# Designing a minibinder against a ribonuclease P protein

How does a small protein hold on to a surface rich in lysine and arginine, with hydrophobic side chains lying among the charges? Opposite charges attract, but water competes for them, and nonpolar groups need a partner of matching shape. Our target is the ribonuclease P protein component from the Parcubacteria group.

Target sequence: MLSKKYRLPIQNFVGKKGVSGRSRYFLLKIFPLLTGIRQSAEKAGAHSRFGIIISSKVSKKAVNRNRIKRQIFNFIREAKNQLPVKDYLIIVHPEVTKLNKQELQQEFFKILKF

The starting binder is an acidic, 69-residue chain that meets it with two helices and a strand.

Starting sequence: EDDFEEEEEEELDERERRLLARIIREFLEELRDEAEEEGDPEIVEEWLRDFDGVDDEDFDFDFFDVDVD

Structure prediction before any mutation:
């Protein structure tokens, strides 16, 4: 589904400090832009970037994990104009499987301080 | 159950999986320190309990720009 070109940024998150958020459903860490992750020189403005980490504990079925990821993509797309331009790392807790789409959105926006 | 194979999951190699586990562990340790100062450790302890075996977990990692549709 998603491009492998972003796999290398994983190590850029190791040991980095940032602003953290937590809930029963998500962990969030917000970093200053990790400019080394950009594919080329900054040619336009900066964009927010999101890393989503989902454990197999969330669901044994890849189709369900992918559905949750796409829902989070859509929530991010809806909120991007209201968010600071930063790099975001999101870790999804298995408890999200107990939420419907609307509840998932509410809990996701709570972690983003909405 | 849906056995349809439309997932195009990127396979994380062992090194990448260990890096993710380390990131999660570092996150949880930071959150524990903050929660101890604030006196509200419950959520962090639940995460720590649920992610105790994080080194043995399979993960999806997706990283993307938020741009146009």
């Amino acid at each position: 589904m998603l491009s492998k070109k972003y796999r290398l940024p994983i190590q850029n998150f190791v040991g980095k400090k940032g602003v953290s958020g937590r809930s029963r459903y998500f962990l969030l860490k917000i970093f200053p832009l990790l400019t080394g992750i950009r594919q080329s020189a900054e040619k336009a403005g900066a964009h927010s970037r999101f890393g989503i980490i989902i454990s197999s504990k969330v669901s044994k079925k890849a189709v369900n994990r992918n559905r949750i990821k796409r829902q989070i993509f859509n929530f991010i797309r809806e909120a991007k104009n209201q968010l600071p331009v930063k790099d975001y790392l999101i870790i999804v807790h298995p408890e999200v499987t107990k939420l419907n789409k609307q509840e998932l959105q509410q809990e996701f926006f709570k972690i983003l301080k909405f | 159950e849906d056995d349809f194979e439309e997932e195009e999951e990127e396979e994380l190699d062992e090194r990448e999986r260990r890096l993710l586990a380390r990131i999660i562990r570092e996150f949880l340790e930071e959150l524990r320190d903050e929660a101890e100062e604030e006196g509200d450790p419950e959520i962090v302890e639940e995460w720590l309990r649920d992610f105790d075996g994080v080194d043995d977990e399979d993960f999806d990692f997706d990283f993307f720009d938020v741009d146009v549709d």

All structures and outcomes here come from computation, not experiment. Each step mutates the parent sequence, meaning the best binder so far. Mutated residues always belong to the binder, and the partners they touch to the target.

## The first helix and its surroundings

Problem: Is Leu19→Met + Glu38→Asp + Asp60→Glu predicted to impair binding? Leu19 rests on target Ile10, Gln11 and Val14, and Glu38 pairs with Arg22. Asp60 bonds backbone to backbone with Ile54 and forms salt bridges to Arg65 and Lys69.

Solution: No; predicted binding is left intact, and the parent stays. Met19 and Glu60 keep their predecessors' partners. The shorter Asp38 lets go of target Arg22, suggesting that this salt bridge is dispensable.

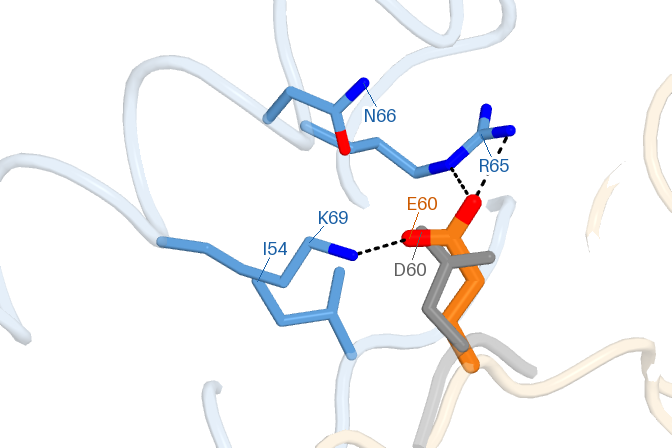
Asp60→Glu beside target Ile54, Arg65 and Lys69, with the old side chain gray, the new one orange and target residues blue. Dashes in these pictures mark polar contacts in a single prediction; a bond that most other predictions lack is treated as absent in the text.

Problem: Should Leu19→Asn + Asp40→Val + Asp69→Thr be considered a gain-of-binding variant? Leu19 covers target Ile10, Gln11 and Val14, Asp40 grazes Arg22, and Asp69 has no regular partner.

Solution: No, it is computed to be neutral and is not kept. Asn19 loses target Ile10, Val40 makes no lasting contact, and Thr69 brushes His47. Position 19 apparently tolerates a polar side chain.

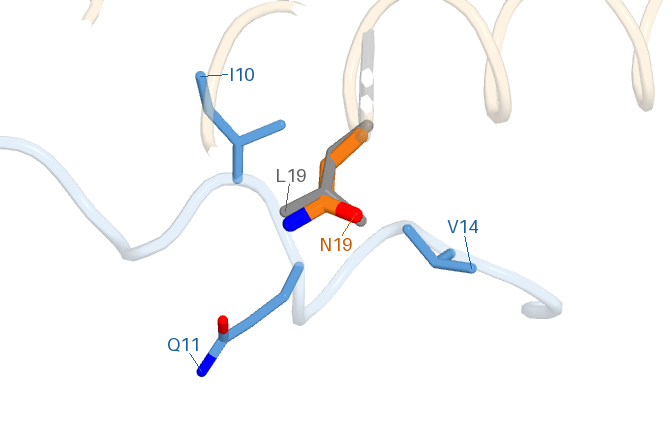
Leu19→Asn beside target Ile10, Gln11 and Val14.

Problem: Should Glu11→Tyr + Glu26→Asn + Ala35→Glu be avoided? Glu11 makes a backbone hydrogen bond to target Arg7, Glu26 bonds to the backbone of Gly15, and Ala35 just reaches Arg22.

Solution: Not necessarily; it is neutral in the model, so the parent stands. Both hydrogen bonds go, while Glu35 gains a salt bridge to target Arg22. These changes may cancel, or each may matter little.

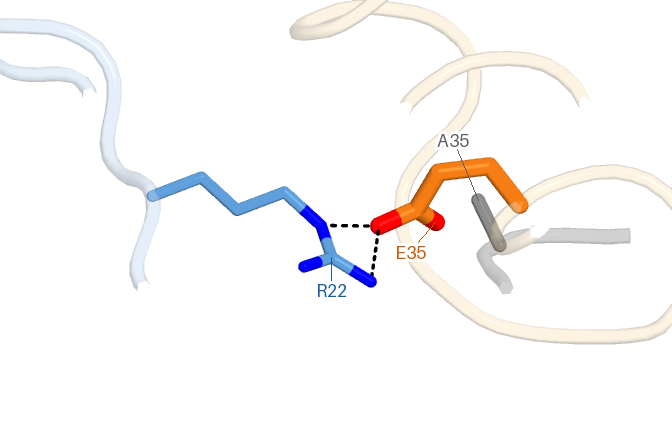
Ala35→Glu beside target Arg22.

## The hydrophobic contacts

Problem: How would Glu7→Ala + Glu30→Ser + Trp47→Phe + Asp60→Glu change the interaction? Glu7 is free, Glu30 pairs with target Lys17 and Lys29, and Asp60 with Arg65 and Lys69. Trp47, on the second helix, lies against Phe26, Leu27, Ile91, Val92 and His93 and bonds to the backbone of Ser23.

Solution: It is predicted to weaken it, and the set is dropped. The binder shifts and Ser30 loses the salt bridges. Phe47, lacking the indole NH, gives up target Ser23 as well as Val92. Either loss could contribute; Glu60 keeps its salt bridges and was tolerated earlier.

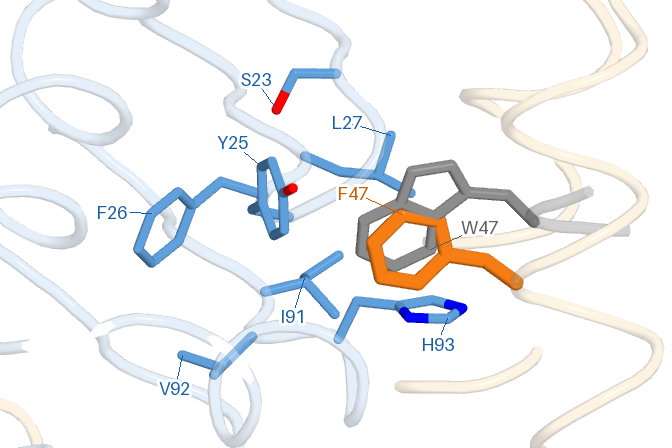
Trp47→Phe beside target Ser23, Phe26, Leu27, Ile91 and His93.

Problem: Does Phe27→Glu + Glu57→Ser + Phe61→Ile + Asp67→Asn impair binding? Phe27 sits on target Leu27, Leu28, Lys29 and Ile91, and Phe61 on Ile10, Gly51 and Ile53. Glu57 engages Ser56 and Lys57, while Asp67 skims His47 and Lys80.

Solution: Yes, modelled binding is impaired, so we keep the parent. Glu27 trades nonpolar packing for polar links to target Ser20 and Lys29, Ile61 retains only Ile53, and Ser57 disengages. Asn67 settles against His47 and Lys80. The lost aromatic packing is a plausible cause, though no mutation is isolated.

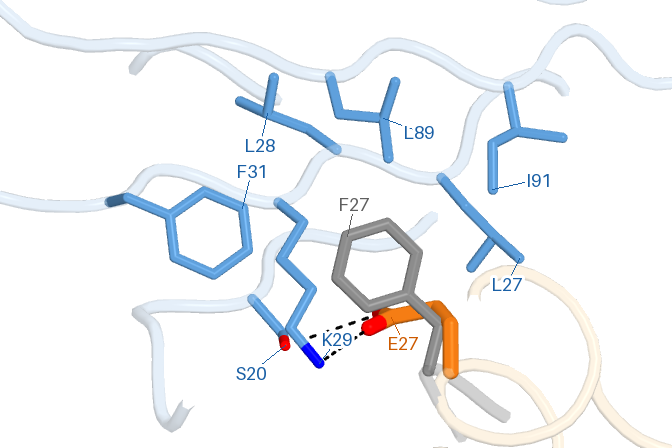
Phe27→Glu beside target Ser20, Leu27, Lys29 and Ile91.

Problem: Would Asp2→Glu + Ile23→Leu + Phe27→Ile + Phe64→Met count as a gain-of-binding variant? Asp2 has no partner. Ile23 touches target Ile10, Phe13 and Val14, Phe27 spans Leu27 to Lys29 and Ile91, and Phe64 meets Phe50, Ile52 and Phe73.

Solution: No, predicted binding is neutral and nothing is adopted. Leu23 adds target Leu89, Ile27 keeps Lys29 and Ile91, and Met64 still packs against Phe73. Staying hydrophobic may be enough at these positions.

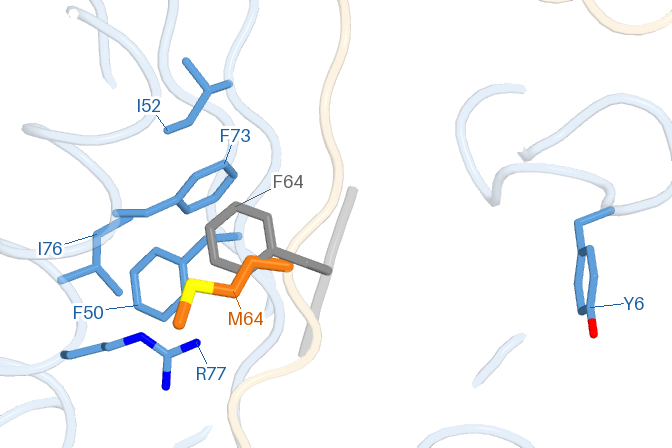
Phe64→Met beside target Phe50, Ile52 and Phe73.

Problem: Should Ile23→Leu on its own be avoided? Here the isoleucine nestles against target Ile10, Phe13 and Val14.

Solution: Not necessarily; it is computed to be neutral, and the parent remains. Leucine exchanges target Ile10 for Leu89, probably an even trade between similar nonpolar contacts.

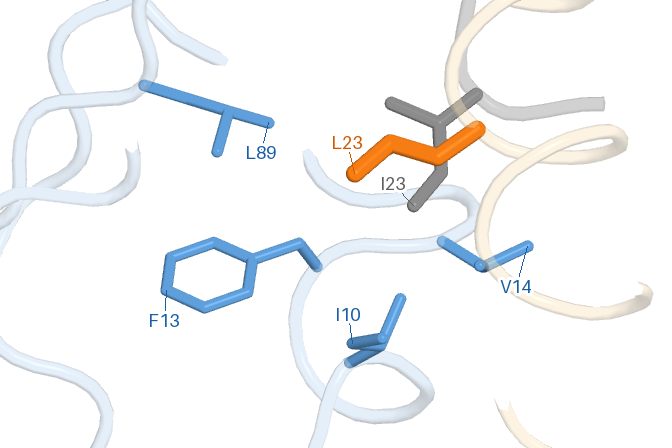
Ile23→Leu among target Ile10, Phe13, Val14 and Leu89.

Problem: How would Trp47→Asn change the interaction? The indole bonds to the backbone of target Ser23 and covers Phe26, Leu27 and Ile91 to His93.

Solution: The model says it would weaken it, so tryptophan stays. Asn47 touches only target Leu27 and His93, with a hydrogen bond to the latter. This lone mutation shows that the position matters, presumably because a small amide cannot replace a broad ring.

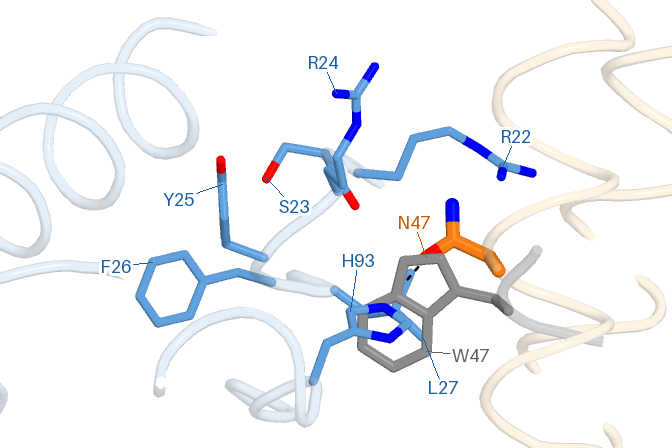
Trp47→Asn beside target Ser23, Phe26, Leu27 and His93.

## The charged rim and the strand

Problem: Does Ile23→Leu + Leu31→Glu + Asp50→Ala + Phe64→Tyr impair binding? Ile23 meets target Ile10, Phe13 and Val14, and Leu31 leans on Arg22 and Leu27. Asp50 bonds to Lys57 and His93, and Phe64 lies against Phe50, Ile52 and Phe73.

Solution: No, it improves predicted binding and becomes the parent sequence. Glu31 forms a salt bridge with target Arg22 and a hydrogen bond with Ser20. Ala50 packs against His93 and Pro94, Tyr64 reaches Leu2, and Leu23 again finds Leu89. Since Leu23 alone was neutral, the gain probably involves the others, but we cannot apportion it.

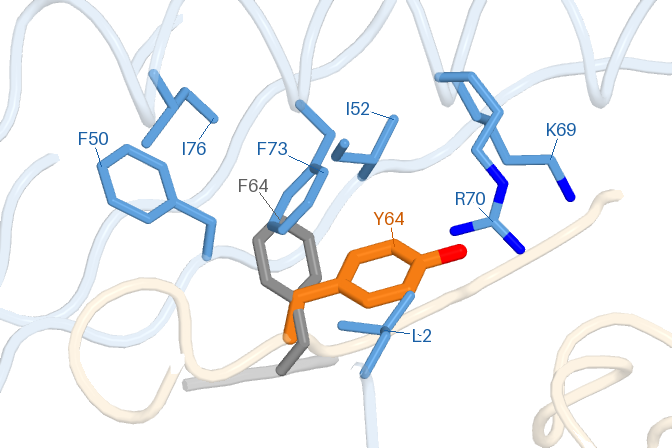
Phe64→Tyr beside target Leu2, Phe50, Ile52 and Phe73.

Problem: Should Glu8→Leu be considered a gain-of-binding variant? Glu8 lies in a loop and makes no persistent contact.

Solution: No, the prediction is neutral and the mutation is left behind. Leucine finds no partner either, which likely explains the indifference despite some reshuffled packing elsewhere.

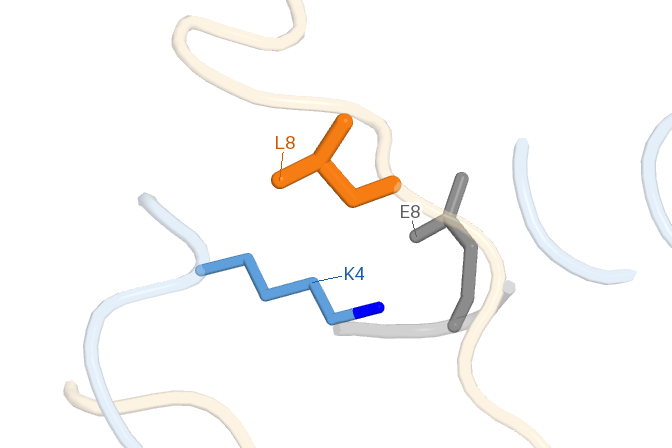
Glu8→Leu near target Lys4, with the old binder laid onto the new pose.

Problem: Should Glu31→Arg + Ala50→Pro + Glu57→Tyr be avoided? Glu31 engages target Ser20 and Arg22, Ala50 touches His93 and Pro94 and makes a backbone bond to Lys57, and Glu57 holds Ser55 and Lys57.

Solution: Yes, predicted binding drops, and the parent is retained. Arg31 puts positive charge beside target Arg22, Pro50 loses the backbone bond, and Tyr57 detaches. Repulsion is a reasonable suspect, though all three could contribute.

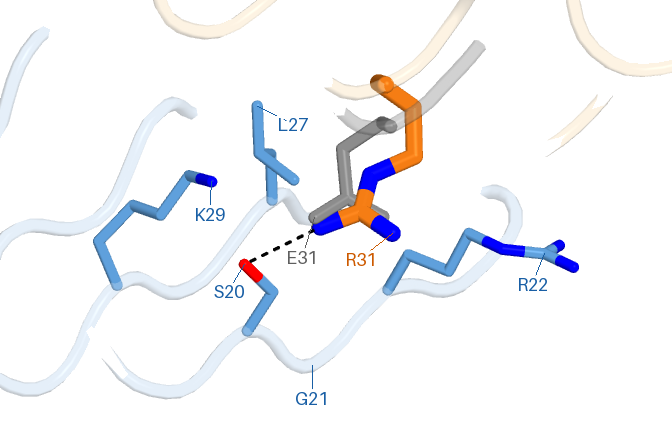
Glu31→Arg beside target Ser20, Arg22 and Leu27.

Problem: How would Asp62→Ser + Asp65→Arg + Asp69→Gln change the interaction? Asp62 pairs with target Lys69 and the backbone of Ile52, Asp65 engages Lys5 and His47, and Asp69 grazes Met1 and Lys80.

Solution: It likely wouldn't change it in the model, so the parent continues. The salt bridges vanish, but Ser62 still bonds to target Ile52 and Lys69, Arg65 keeps His47, and Gln69 makes a backbone bond to Asn81. This stretch seems to depend little on its acids.

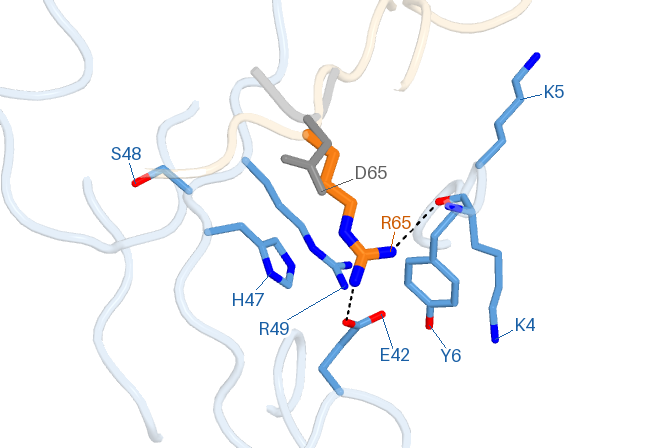
Asp65→Arg beside target Lys5, His47 and Arg49.

Problem: Does Glu7→Ala + Trp47→His + Asp60→Glu + Asp62→Ser impair binding? Glu7 brushes target Lys4, and Trp47 spans Ser23, Tyr25 to Leu27 and Ile91 to His93. Asp60 pairs with Arg65 and Lys69, and Asp62 with Lys69.

Solution: Yes, computed binding is severely impaired, and the set is discarded. His47 keeps the bond to target Ser23 but loses Tyr25, Phe26, Ile91 and Val92. Glu60 and Ser62 have each appeared in neutral sets, so suspicion falls on the smaller ring, whose hydrogen bonds apparently cannot replace the packing.

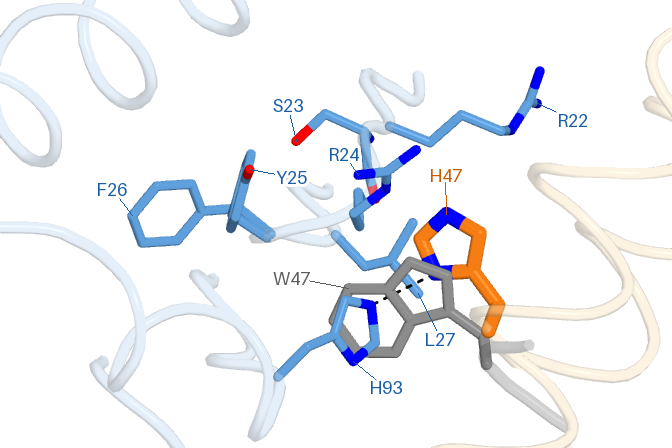
Trp47→His beside target Ser23, Phe26, Leu27 and His93.

Problem: Is Phe4→Glu + Glu8→Tyr + Asp69→Gln a gain-of-binding variant? Phe4 only skims target Arg70, Glu8 is free, and Asp69 lightly touches Met1 and Lys80.

Solution: No, modelled binding is neutral, leaving the parent in place. None of the new residues holds a partner, and there was probably little to lose in these terminal loops.

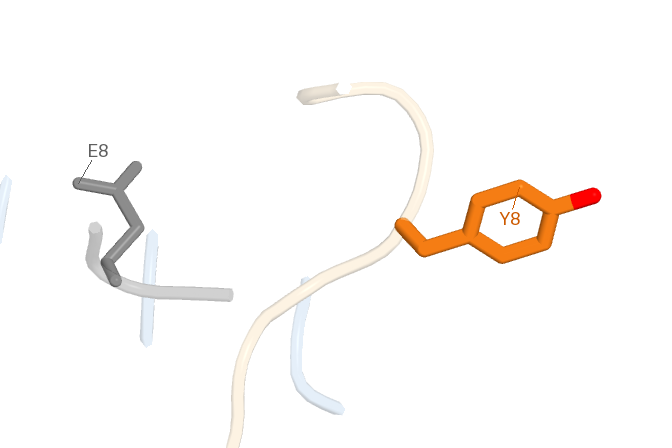
Glu8→Tyr, with the old binder laid onto the new pose and no target residue near enough to draw.

Problem: Should Asp67→Arg be avoided? Asp67, near the end of the strand, rests against target His47.

Solution: No, it boosts predicted binding and enters the parent sequence. Arg67 keeps target His47 and adds a backbone hydrogen bond to Lys80, while binder Val68 now pairs with the backbone of Ala46. The strand end may be better seated, although these contacts do not explain why arginine in particular helps.

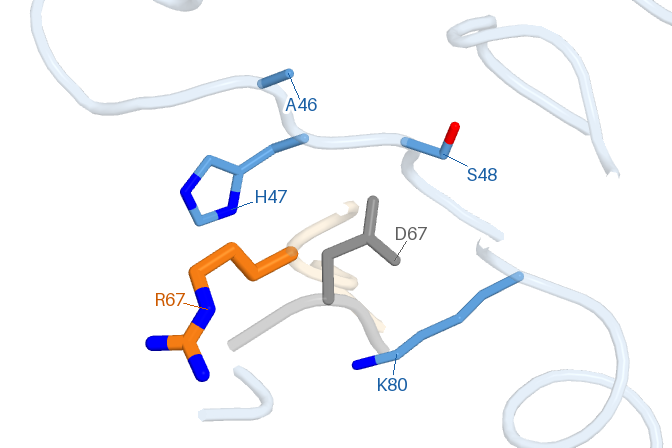
Asp67→Arg beside target Ala46, His47 and Lys80.

Problem: How would Glu5→Gln + Ala35→Arg + Phe61→Pro + Phe63→Asn change the interaction? Glu5 is free and Ala35 grazes target Arg22. Phe61 covers Ile10, Gly51 and Ile53, and Phe63 covers Pro9, Phe13, Arg49 and Phe50.

Solution: It is expected to weaken it greatly, and the parent holds. The binder moves, Pro61 loses contact, and Asn63 ends up against target Ile54. Removing both rings probably strips the strand of its anchors, and proline, with no backbone NH, suits a strand poorly.

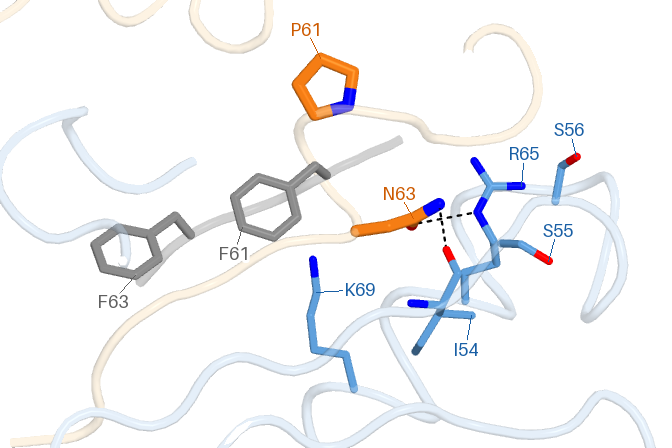
Phe61→Pro + Phe63→Asn near target Ile54, Arg65 and Lys69, with the old binder laid onto the new pose.

Problem: Does Phe51→Leu + Asp55→Gly + Asp62→Ser impair binding? Phe51 touches target Ser55 and Ile91, and Asp55 has no partner. Asp62 contacts Lys5, forms a salt bridge to Lys69 and pairs with the backbone of Ile52.

Solution: No, predicted binding improves, and all three are carried forward. Leu51 and Gly55 make no lasting contact, and Ser62 keeps only the backbone pairing. The contacts do not explain the gain; perhaps glycine eases the loop leading into the strand.

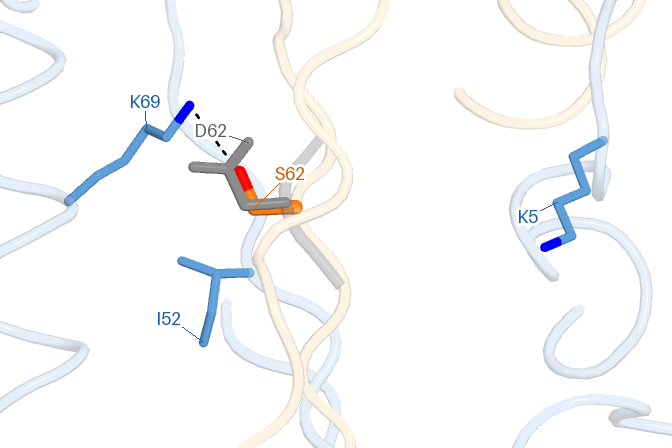
Asp62→Ser beside target Lys5, Ile52 and Lys69.

Problem: Should Glu9→Asp + Glu16→Gln + Phe27→Thr + Trp47→His be considered a gain-of-binding variant? Glu9 pairs with target Lys69, and Glu16 with Lys4. Phe27 covers Leu27 to Lys29, Leu89 and Ile91, while Trp47 fills its site between Ser23 and His93.

Solution: No, it is predicted to lose binding heavily and is set aside. Both salt bridges disappear, Thr27 keeps only target Leu27 and Ile91, and His47 makes only glancing contacts. Shrinking both aromatics on the same patch is the likeliest cause.

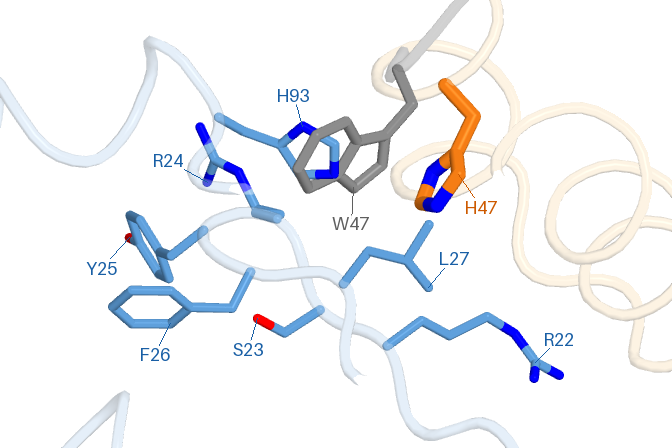
Trp47→His beside target Arg22, Ser23, Leu27 and His93.

## The whole interface

The best design carries Ile23→Leu + Leu31→Glu + Asp50→Ala + Phe51→Leu + Asp55→Gly + Asp62→Ser + Phe64→Tyr + Asp67→Arg. It is predicted to bind far better than the start, with a confidently modelled interface.

Final sequence: EDDFEEEEEEELDERERRLLARLIREFLEEERDEAEEEGDPEIVEEWLRALDGVGDEDFDFSFYDVRVD

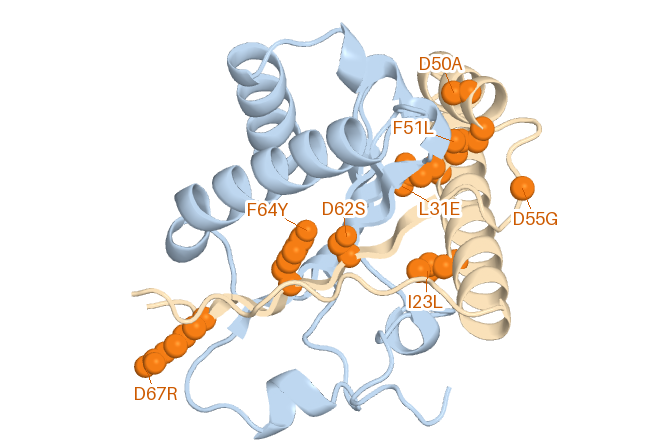
The final complex, with the target pale blue, the binder pale orange and side chains that differ from the start as orange spheres.

What, then, does this target want? The predictions favor tryptophan at binder position 47, packed against target Phe26, Leu27 and Ile91; every variant replacing it fares worse. They favor hydrophobic side chains at binder positions 23 and 27, and a strand that pairs with the target's backbone while presenting Phe61, Phe63 and a large, mostly nonpolar residue at 64.

Charge appears to matter locally. Binder Glu31, facing target Arg22, belongs to an improving set, and Arg67 helps by itself, while the acids at binder positions 38, 62 and 65 seem expendable. The predictions argue against shrinking Trp47 and, less directly because the mutations come in groups, against polar residues at binder positions 27 and 63, proline in the strand, and positive charge beside target Arg22.